Antibody variants against a bacterial ribosome-associated protein

The target is a ribosome-associated protein from Betaproteobacteria, or possibly one domain of it. The site takes in its N-terminal strand, a strand near its C-terminus, and neighbouring helices and loops.

Target sequence: MSIVIEVRGDHIQLDQALKTTGLCHSGGFAHAEIEAGRVEVDGSVELRKRAKLRPGQRIAYGGETIELVAPKAS

The binder is an antibody Fv, which starts as: VH: QVQLVQSGAEVKKPGSSVKVSCKASGGSGKYDVASWVRQAPGQGLEYLGWIVVNFGVYKYNEKFKGRVTITADKSTSTAYMELSSLRSEDTAVYYCAREFVDDYFYPQLKYWGQGTMVTVSS VL: DVVMTQSPLSLPVTLGQPASISCRSSQSLLFSYGNNLLYWFQQRPGQSPRRLIYKVSNRDSGVPDRFSGSGSGTDFTLKISRVEAEDVGVYYCMQSVRSQLTFGQGTKLEIK

Predicted structure:
């Protein structure tokens, strides 16, 4: 089962997503892991530390998967 | 001191739903992580899912996909777990367990609520 | 899923004697920065679980120093140096690697 992030605005940046799920303990660590090619977005390695991600996209890192979804109506 | 208070015991019929609450007092931190664990009579502990109360980040146990929903109200520091399509084997004590951390999280189940007995019978 | 296997499942102990509980995982619990995400819980009769040990060997506040944890990778041990009457209960190990929590079956500690 994937970790889920409800994206409250237009997007979430890749480094922010890795921090807010606890997969990376700091922004600097997240940046290093992204630059090392250890993070995939939608099945492809993503090297842009602040890539803008939107509902419907998936992140793979460290054996975990993050699904980005729209907030629930209510 | 951190205290977790859960809602009261419930008796439910098969096919219905139950929603259990877990209100925290005394906790503070950047991440407020609430986990749900159940224990059927005479059995061990079984994880249901977790949510970061002050963010929209959560994960469910695959076994319960489609039946479990975990939500939170950060303004009241309350986490919720709803289990739908109840069966007799869902009869258990439902626990919340929480921790409050500032830098780096993963569920650690530091503080535990008193438990909520949910009985499913016809 | 990571399977956690405890041994023994029933542990009768003479008061004042040591006790040792084994926990084995089907996969390595080693996570980033050398942390093994392995936890120990105690459940006294009629009570909620209580965390004793976090990340293998760190005692929570208020946990007596007669409790100690050790191990790495897939093999972990909880030790009680001298069992007291208040130690009666069921002990569970748990892992949280990739936030996919699983518990061992439990070890029931009794005074014989």
């Amino acid at each position: 089962m994937s970790i889920v992030i409800e994206v409250r605005g237009d997007h979430i940046q890749l480094d922010q997503a890795l921090k807010t799920t606890g997969l990376c303990h700091s922004g600097g660590f997240a940046h290093a892991e992204i630059e090392a090619g250890r993070v995939e977005v939608d099945g492809s390695v993503e090297l842009r530390k602040r890539a803008k991600l939107r509902p419907g996209q998936r992140i793979a890192y460290g054996g975990e998967t993050i699904e980005l979804v729209a907030p629930k109506a209510s | 001191q951190v205290q977790l208070v859960q809602s009261g015991a419930e008796v439910k019929k098969p096919g219905s739903s139950v929603k259990v609450s877990c209100k925290a007092s005394g906790g503070s931190g950047k991440y407020d992580v609430a986990s749900w664990v159940r224990q059927a009579p005479g059995q061990g502990l079984e994880y249901l899912g977790w949510i970061v109360v002050n963010f929209g980040v959560y994960k469910y146990n695959e076994k319960f996909k489609g039946r479990v929903t975990i939500t939170a109200d950060k303004s009241t520091s309350t986490a919720y777990m709803e289990l739908s399509s109840l069966r007799s084997e869902d009869t258990a004590v439902y626990y919340c367990a929480r921790e409050f951390v500032d830098d780096y999280f993963y569920p650690q189940l530091k503080y535990w609520g008193q438990g909520t007995m949910v009985t499913v019978s016809s | 899923d990571v399977v956690m296997t405890q041994s023994p499942l029933s542990l009768p102990v003479t008061l004042g004697q040591p006790a040792s509980i084994s926990c084995r995982s089907s996969q390595s619990l080693l996570f980033s920065y050398g942390n093994n995400l392995l936890y120990w819980f105690q459940q006294r009769p009629g009570q909620s679980p209580r965390r004793l040990i976090y990340k293998v060997s760190n005692r929570d506040s208020g946990v007596p120093d007669r409790f100690s944890g050790s191990g790495s990778g897939t093999d972990f041990t909880l030790k009680i140096s001298r069992v007291e009457a208040e130690d009666v209960g069921v002990y569970y190990c748990m892992q949280s690697v990739r936030s996919q929590l699983t518990f061992g079956q439990g070890t029931k500690l009794e005074i014989k």

Nothing here is measured; every structure and outcome comes from a predictive model. Antibody residues are marked HC or LC, for heavy or light chain, and numbered sequentially along each chain. Unmarked residues belong to the target.

At the start, CDR-H2 lies along the N-terminal strand, its backbone hydrogen-bonded to those of V4 and E6. CDR-H3 and CDR-L1 meet around H25, while CDR-L3 reaches E64.

What happens if we combine HC G56V, HC V57Y, HC Y104T and LC R98N? The glycine pairs with the E6 backbone, the valine rests on T21, the tyrosine on H25, and the arginine touches G62 and E64. This step is predicted to destabilize the complex severely, so we keep the starting design. No reliable pose emerges, and we cannot single out one mutation.

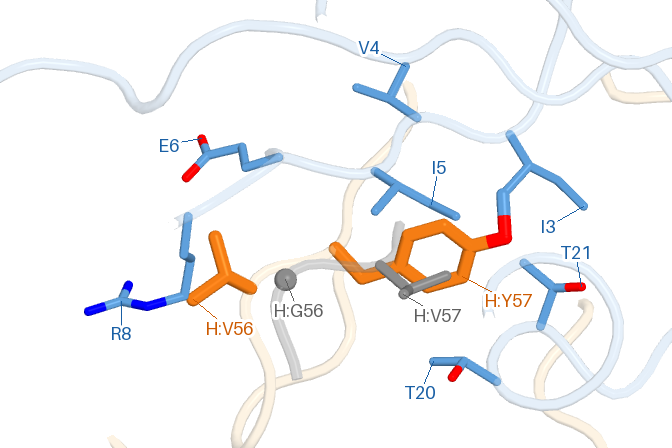
HC V57Y and HC G56V near target I5, E6 and T21, with old side chains gray, new ones orange and target residues blue. Only one of the repeated predictions is pictured each time, with dashes for its possible hydrogen bonds; some don't hold up in repeat predictions, and the text doesn't count them.

What about HC G56D, at that same backbone pairing, with LC V56A, at a CDR-L2 position lacking steady target contact? The pair is predicted to be damaging and is set aside. The pose is again uncertain. Glycine allows backbone shapes that other residues resist, which may matter at HC 56, although neither step isolates it.

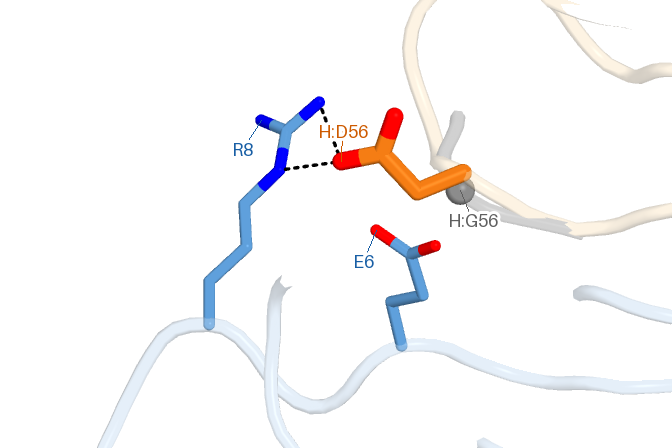
HC G56D beside target E6 and R8.

Do HC V53I in CDR-H2 and LC S32A in CDR-L1 matter, when neither original residue touches the target consistently? Together they are predicted to stabilize the complex greatly, giving us the best design so far. HC I53 only grazes R8, LC A32 has no steady partner, and HC Y60 leaves M1. These contacts do not explain so large a gain.

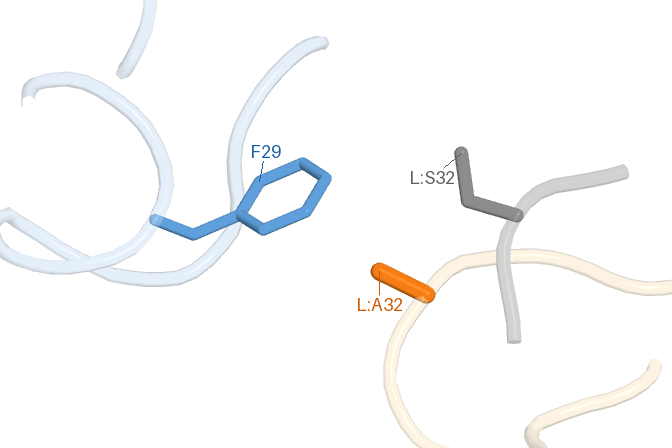
LC S32A near target F29.

Suppose we now make HC I53V, HC V57Y, HC F105V and LC R98K. The isoleucine grazes R8, the valine sits against I5, T20 and T21, the phenylalanine meets H25, and the arginine engages G63 and E64. Which way does it go? The set is predicted to be highly damaging, and we drop it. Without a dependable pose, the cause stays open.

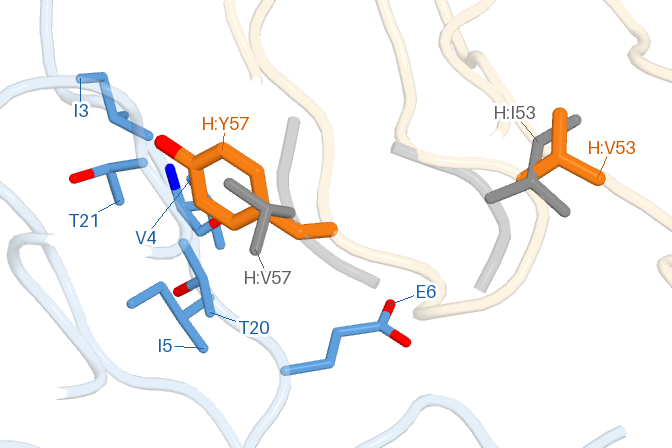
HC V57Y and HC I53V, overlaid on the earlier pose, with target I5, T20 and T21.

What does LC R98N do alone? This CDR-L3 arginine lies against G63, hydrogen-bonds to its backbone and forms a salt bridge with E64. The mutation is predicted to destabilize the complex sharply, so arginine stays. Asparagine merely brushes E64, probably lacking the reach and charge for this acidic spot. HC K59 picks up a salt bridge to E64, apparently without making up the loss.

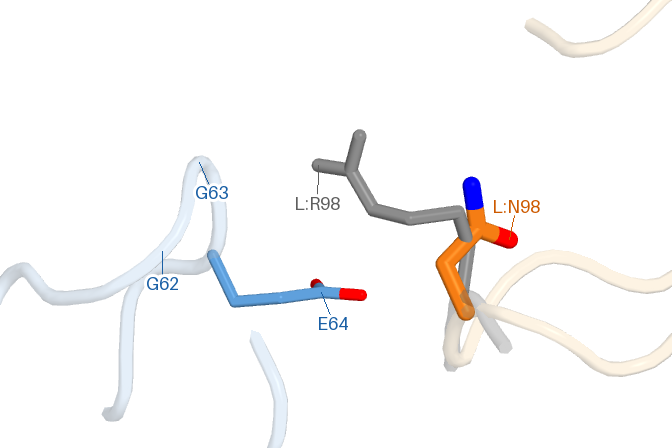
LC R98N with target G62, G63 and E64.

How about HC V57T, which exchanges a methyl for a hydroxyl where valine meets I5, T20 and T21? It is predicted to be very damaging and is not kept. Of those partners threonine retains only T21, and the neighbouring backbone bond from HC G56 to E6 disappears. Since the two side chains have similar shapes, polarity is the likely problem.

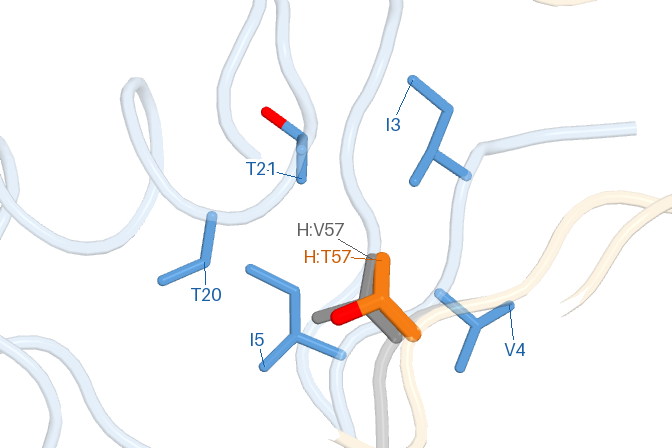
HC V57T among target I5, T20 and T21.

And LC F31W, enlarging a CDR-L1 ring that rests on L23 and H25? This is predicted to be tolerated, with little change, and the best design so far stands. Tryptophan holds L23 but loses H25, while the HC N54 backbone gains a bond to R8. Perhaps these changes offset each other.

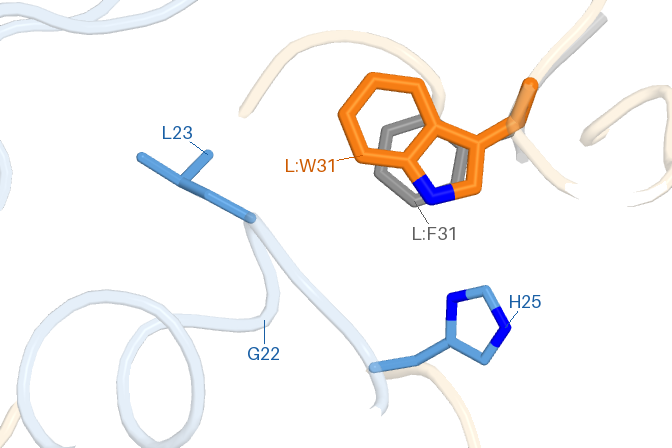
LC F31W beside target L23 and H25.

What follows from LC Y33D, where the CDR-L1 tyrosine hydrogen-bonds to S26? The mutation is predicted to be strongly advantageous, and we carry it forward. Aspartate lies against H25 instead. A short polar side chain may fit comfortably beside the histidine, though this contact hardly accounts for the size of the gain.

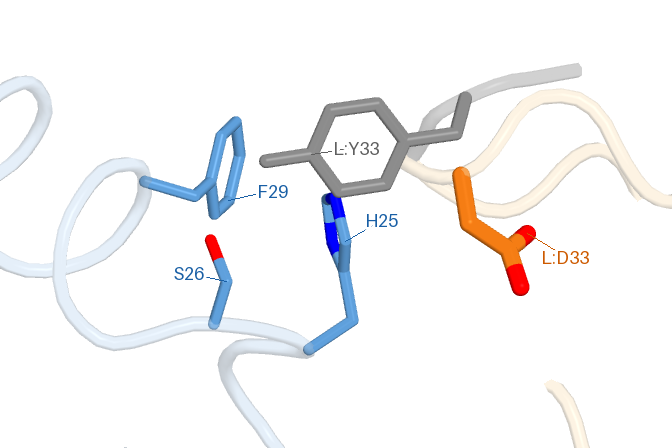
LC Y33D with target H25, S26 and F29.

Now take HC Y104D and HC P107F in CDR-H3, with LC A32S and LC D33S. The outgoing tyrosine and aspartate touch H25, the alanine touches F29, and the proline has no steady partner. What would you expect? The combination is predicted to stabilize the complex and becomes the best design so far. The replacements keep the H25 and F29 contacts, and HC F107 skims T21 and G22. HC F105 leaves T21 and pairs its backbone with that of H25, HC Y106 meets H25, and HC Y31 meets T20. CDR-H3 may be better seated, but no single mutation can take the credit.

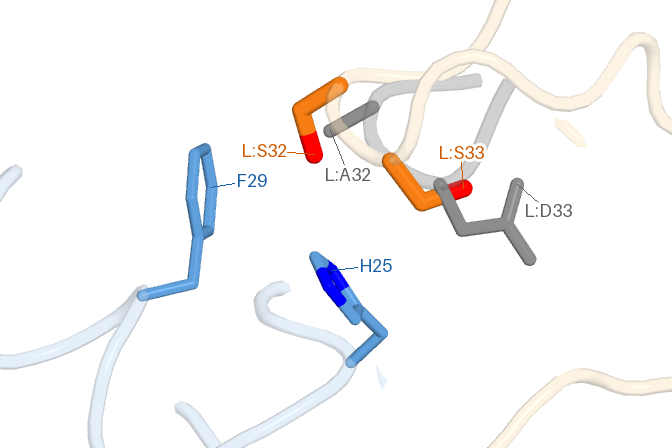
LC A32S and LC D33S near target H25 and F29.

What does one more carbon do in HC V57L, where valine still contacts I5, T20 and T21? Leucine is predicted to destabilize the complex badly, so valine remains. Leucine keeps both threonines but misses I5, and CDR-H3 loses contacts with H25 as CDR-L1 gains some. Being hydrophobic seems insufficient here; size and shape probably count too.

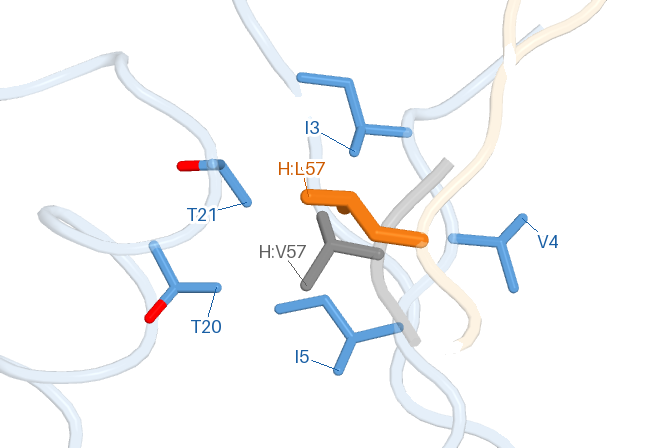
HC V57L among target I5, T20 and T21.

Consider HC F55T, HC Y58H, HC K59D and HC F107R. Beforehand, HC F55 rests on T20, HC Y58 on V4 and E6, and HC K59 on I3 while bonding to the M1 backbone; HC F107 skims T21 and G22. How does this step fare? It is predicted to be severely damaging and is discarded. The pose moves, and HC G56 loses its bond to E6. HC T55 bonds to R8 through its backbone, HC H58 keeps V4, HC D59 keeps I3, and HC R107 grazes T21. Lost aromatic packing and altered charges could both contribute.

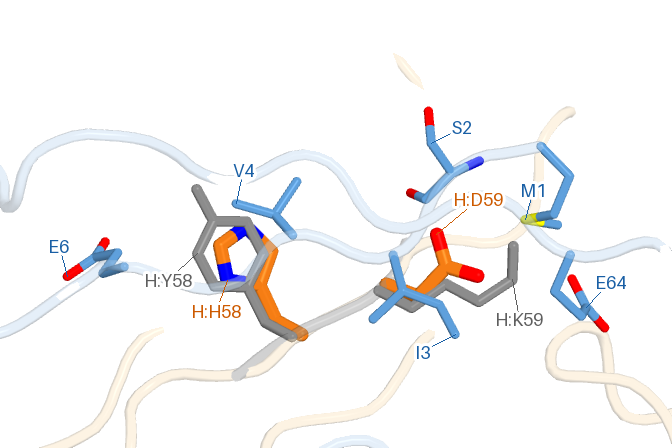
HC Y58H and HC K59D with target M1, I3, V4 and E6.

What if the tyrosine over V4 and E6 and the lysine by M1 and I3 change through HC Y58R and HC K59Y? The pair is predicted to destabilize the complex, and we leave it behind. Arginine preserves the V4 backbone bond and forms a salt bridge with E6, while tyrosine meets S2 and I3. The new ion pair may not repay the lost ring packing and M1 contacts.

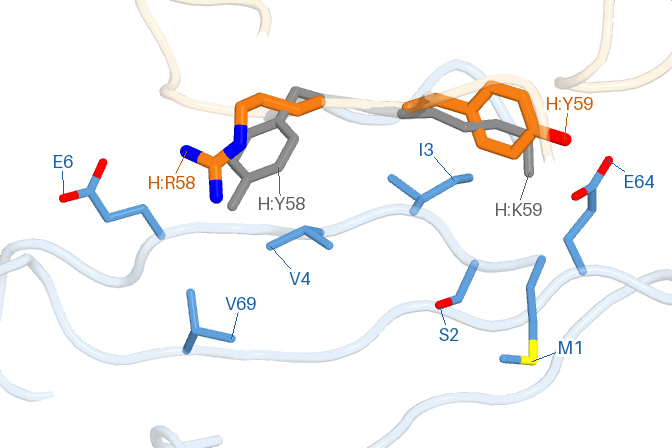
HC Y58R and HC K59Y with target S2, I3, V4 and E6.

How does HC V57H behave in valine's place against I5, T20 and T21? It is predicted to be damaging, so we retain valine. Histidine reaches all the same partners and even hydrogen-bonds to T20, but HC G56 loses its bond to E6. The larger, polar ring plausibly pushes the backbones apart.

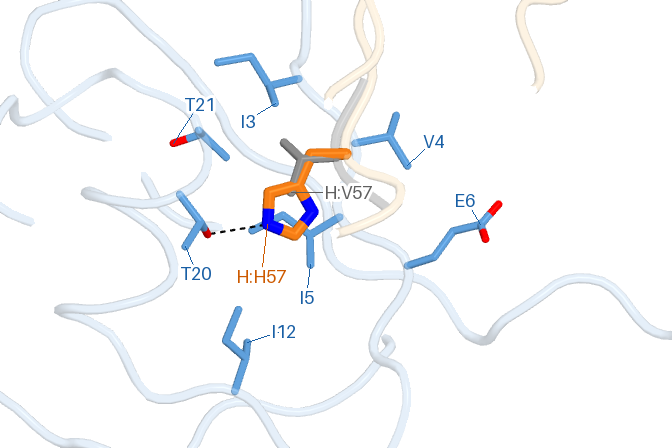
HC V57H near target I5, E6, T20 and T21.

What about HC V57A at the same spot, together with LC S33Y, where serine touches H25? The pair is predicted to be roughly neutral, and the best design so far is unchanged. Alanine lightly touches V4, I5, T20 and T21, tyrosine covers H25 and F29, and HC W50 and HC F107 settle against T21. Alanine may simply fit, or the added packing may hide a cost.

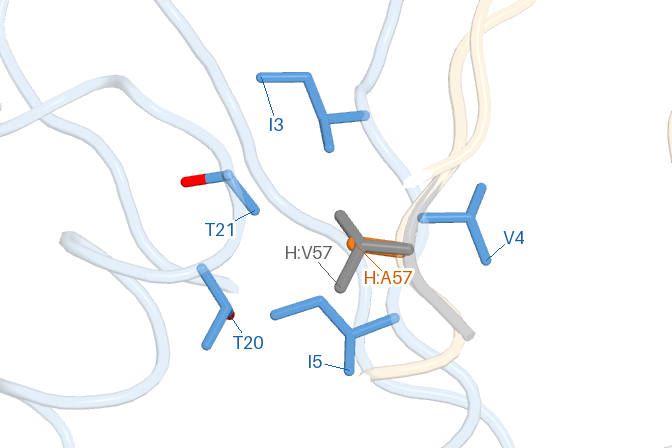
HC V57A among target V4, I5, T20 and T21.

Where do HC F55N and HC V57M lead, replacing the ring on T20 and the valine against I5, T20 and T21? They are predicted to destabilize the complex greatly and are not adopted. Methionine keeps valine's partners and adds I3, and the asparagine backbone bonds to R8, but HC G56 and HC Y58 both lose E6. Crowding at HC 57 and loss of the ring are both plausible causes.

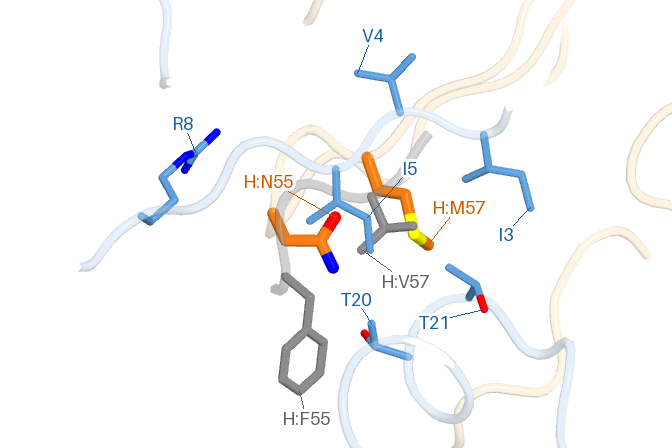
HC V57M and HC F55N with target I3, I5, R8 and T20.

The best design overall comes from the ninth step and is predicted to form a far more stable complex than the start. It carries HC V53I, HC Y104D, HC P107F and LC Y33S, with LC 32 back at serine.

Its sequence is: VH: QVQLVQSGAEVKKPGSSVKVSCKASGGSGKYDVASWVRQAPGQGLEYLGWIVINFGVYKYNEKFKGRVTITADKSTSTAYMELSSLRSEDTAVYYCAREFVDDDFYFQLKYWGQGTMVTVSS VL: DVVMTQSPLSLPVTLGQPASISCRSSQSLLFSSGNNLLYWFQQRPGQSPRRLIYKVSNRDSGVPDRFSGSGSGTDFTLKISRVEAEDVGVYYCMQSVRSQLTFGQGTKLEIK

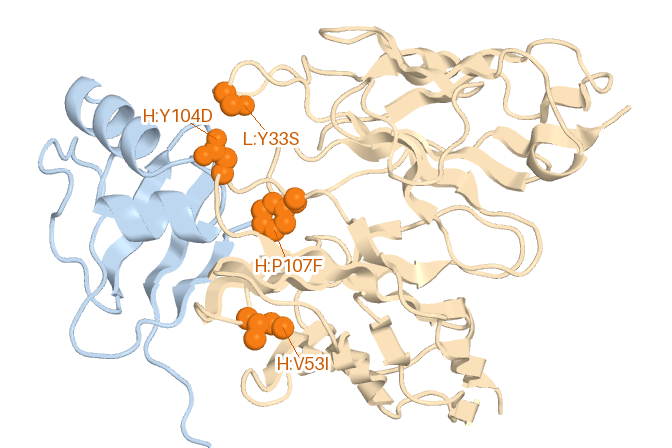
The whole final complex, with the target pale blue, the binder pale orange and side chains that differ from the start as orange spheres.

So what does this target want? The predictions favor a CDR-H2 whose backbone pairs with V4 and E6, with glycine at HC 56 and a small nonpolar side chain, most securely valine, at HC 57. They also favor a long, positive arginine at LC 98 facing E64. Around H25 they prefer close CDR-H3 contact and a short polar residue at LC 33, although tyrosine there is tolerated alongside HC V57A. Isoleucine at HC 53, aromatic rings at HC 55 and HC 58, and lysine at HC 59 have support only from combined mutations, as does the glycine. The predictions argue against polar or larger side chains at HC 57, against shortening and neutralizing LC R98, and against trading the backbone bond to E6 for extra side-chain contacts.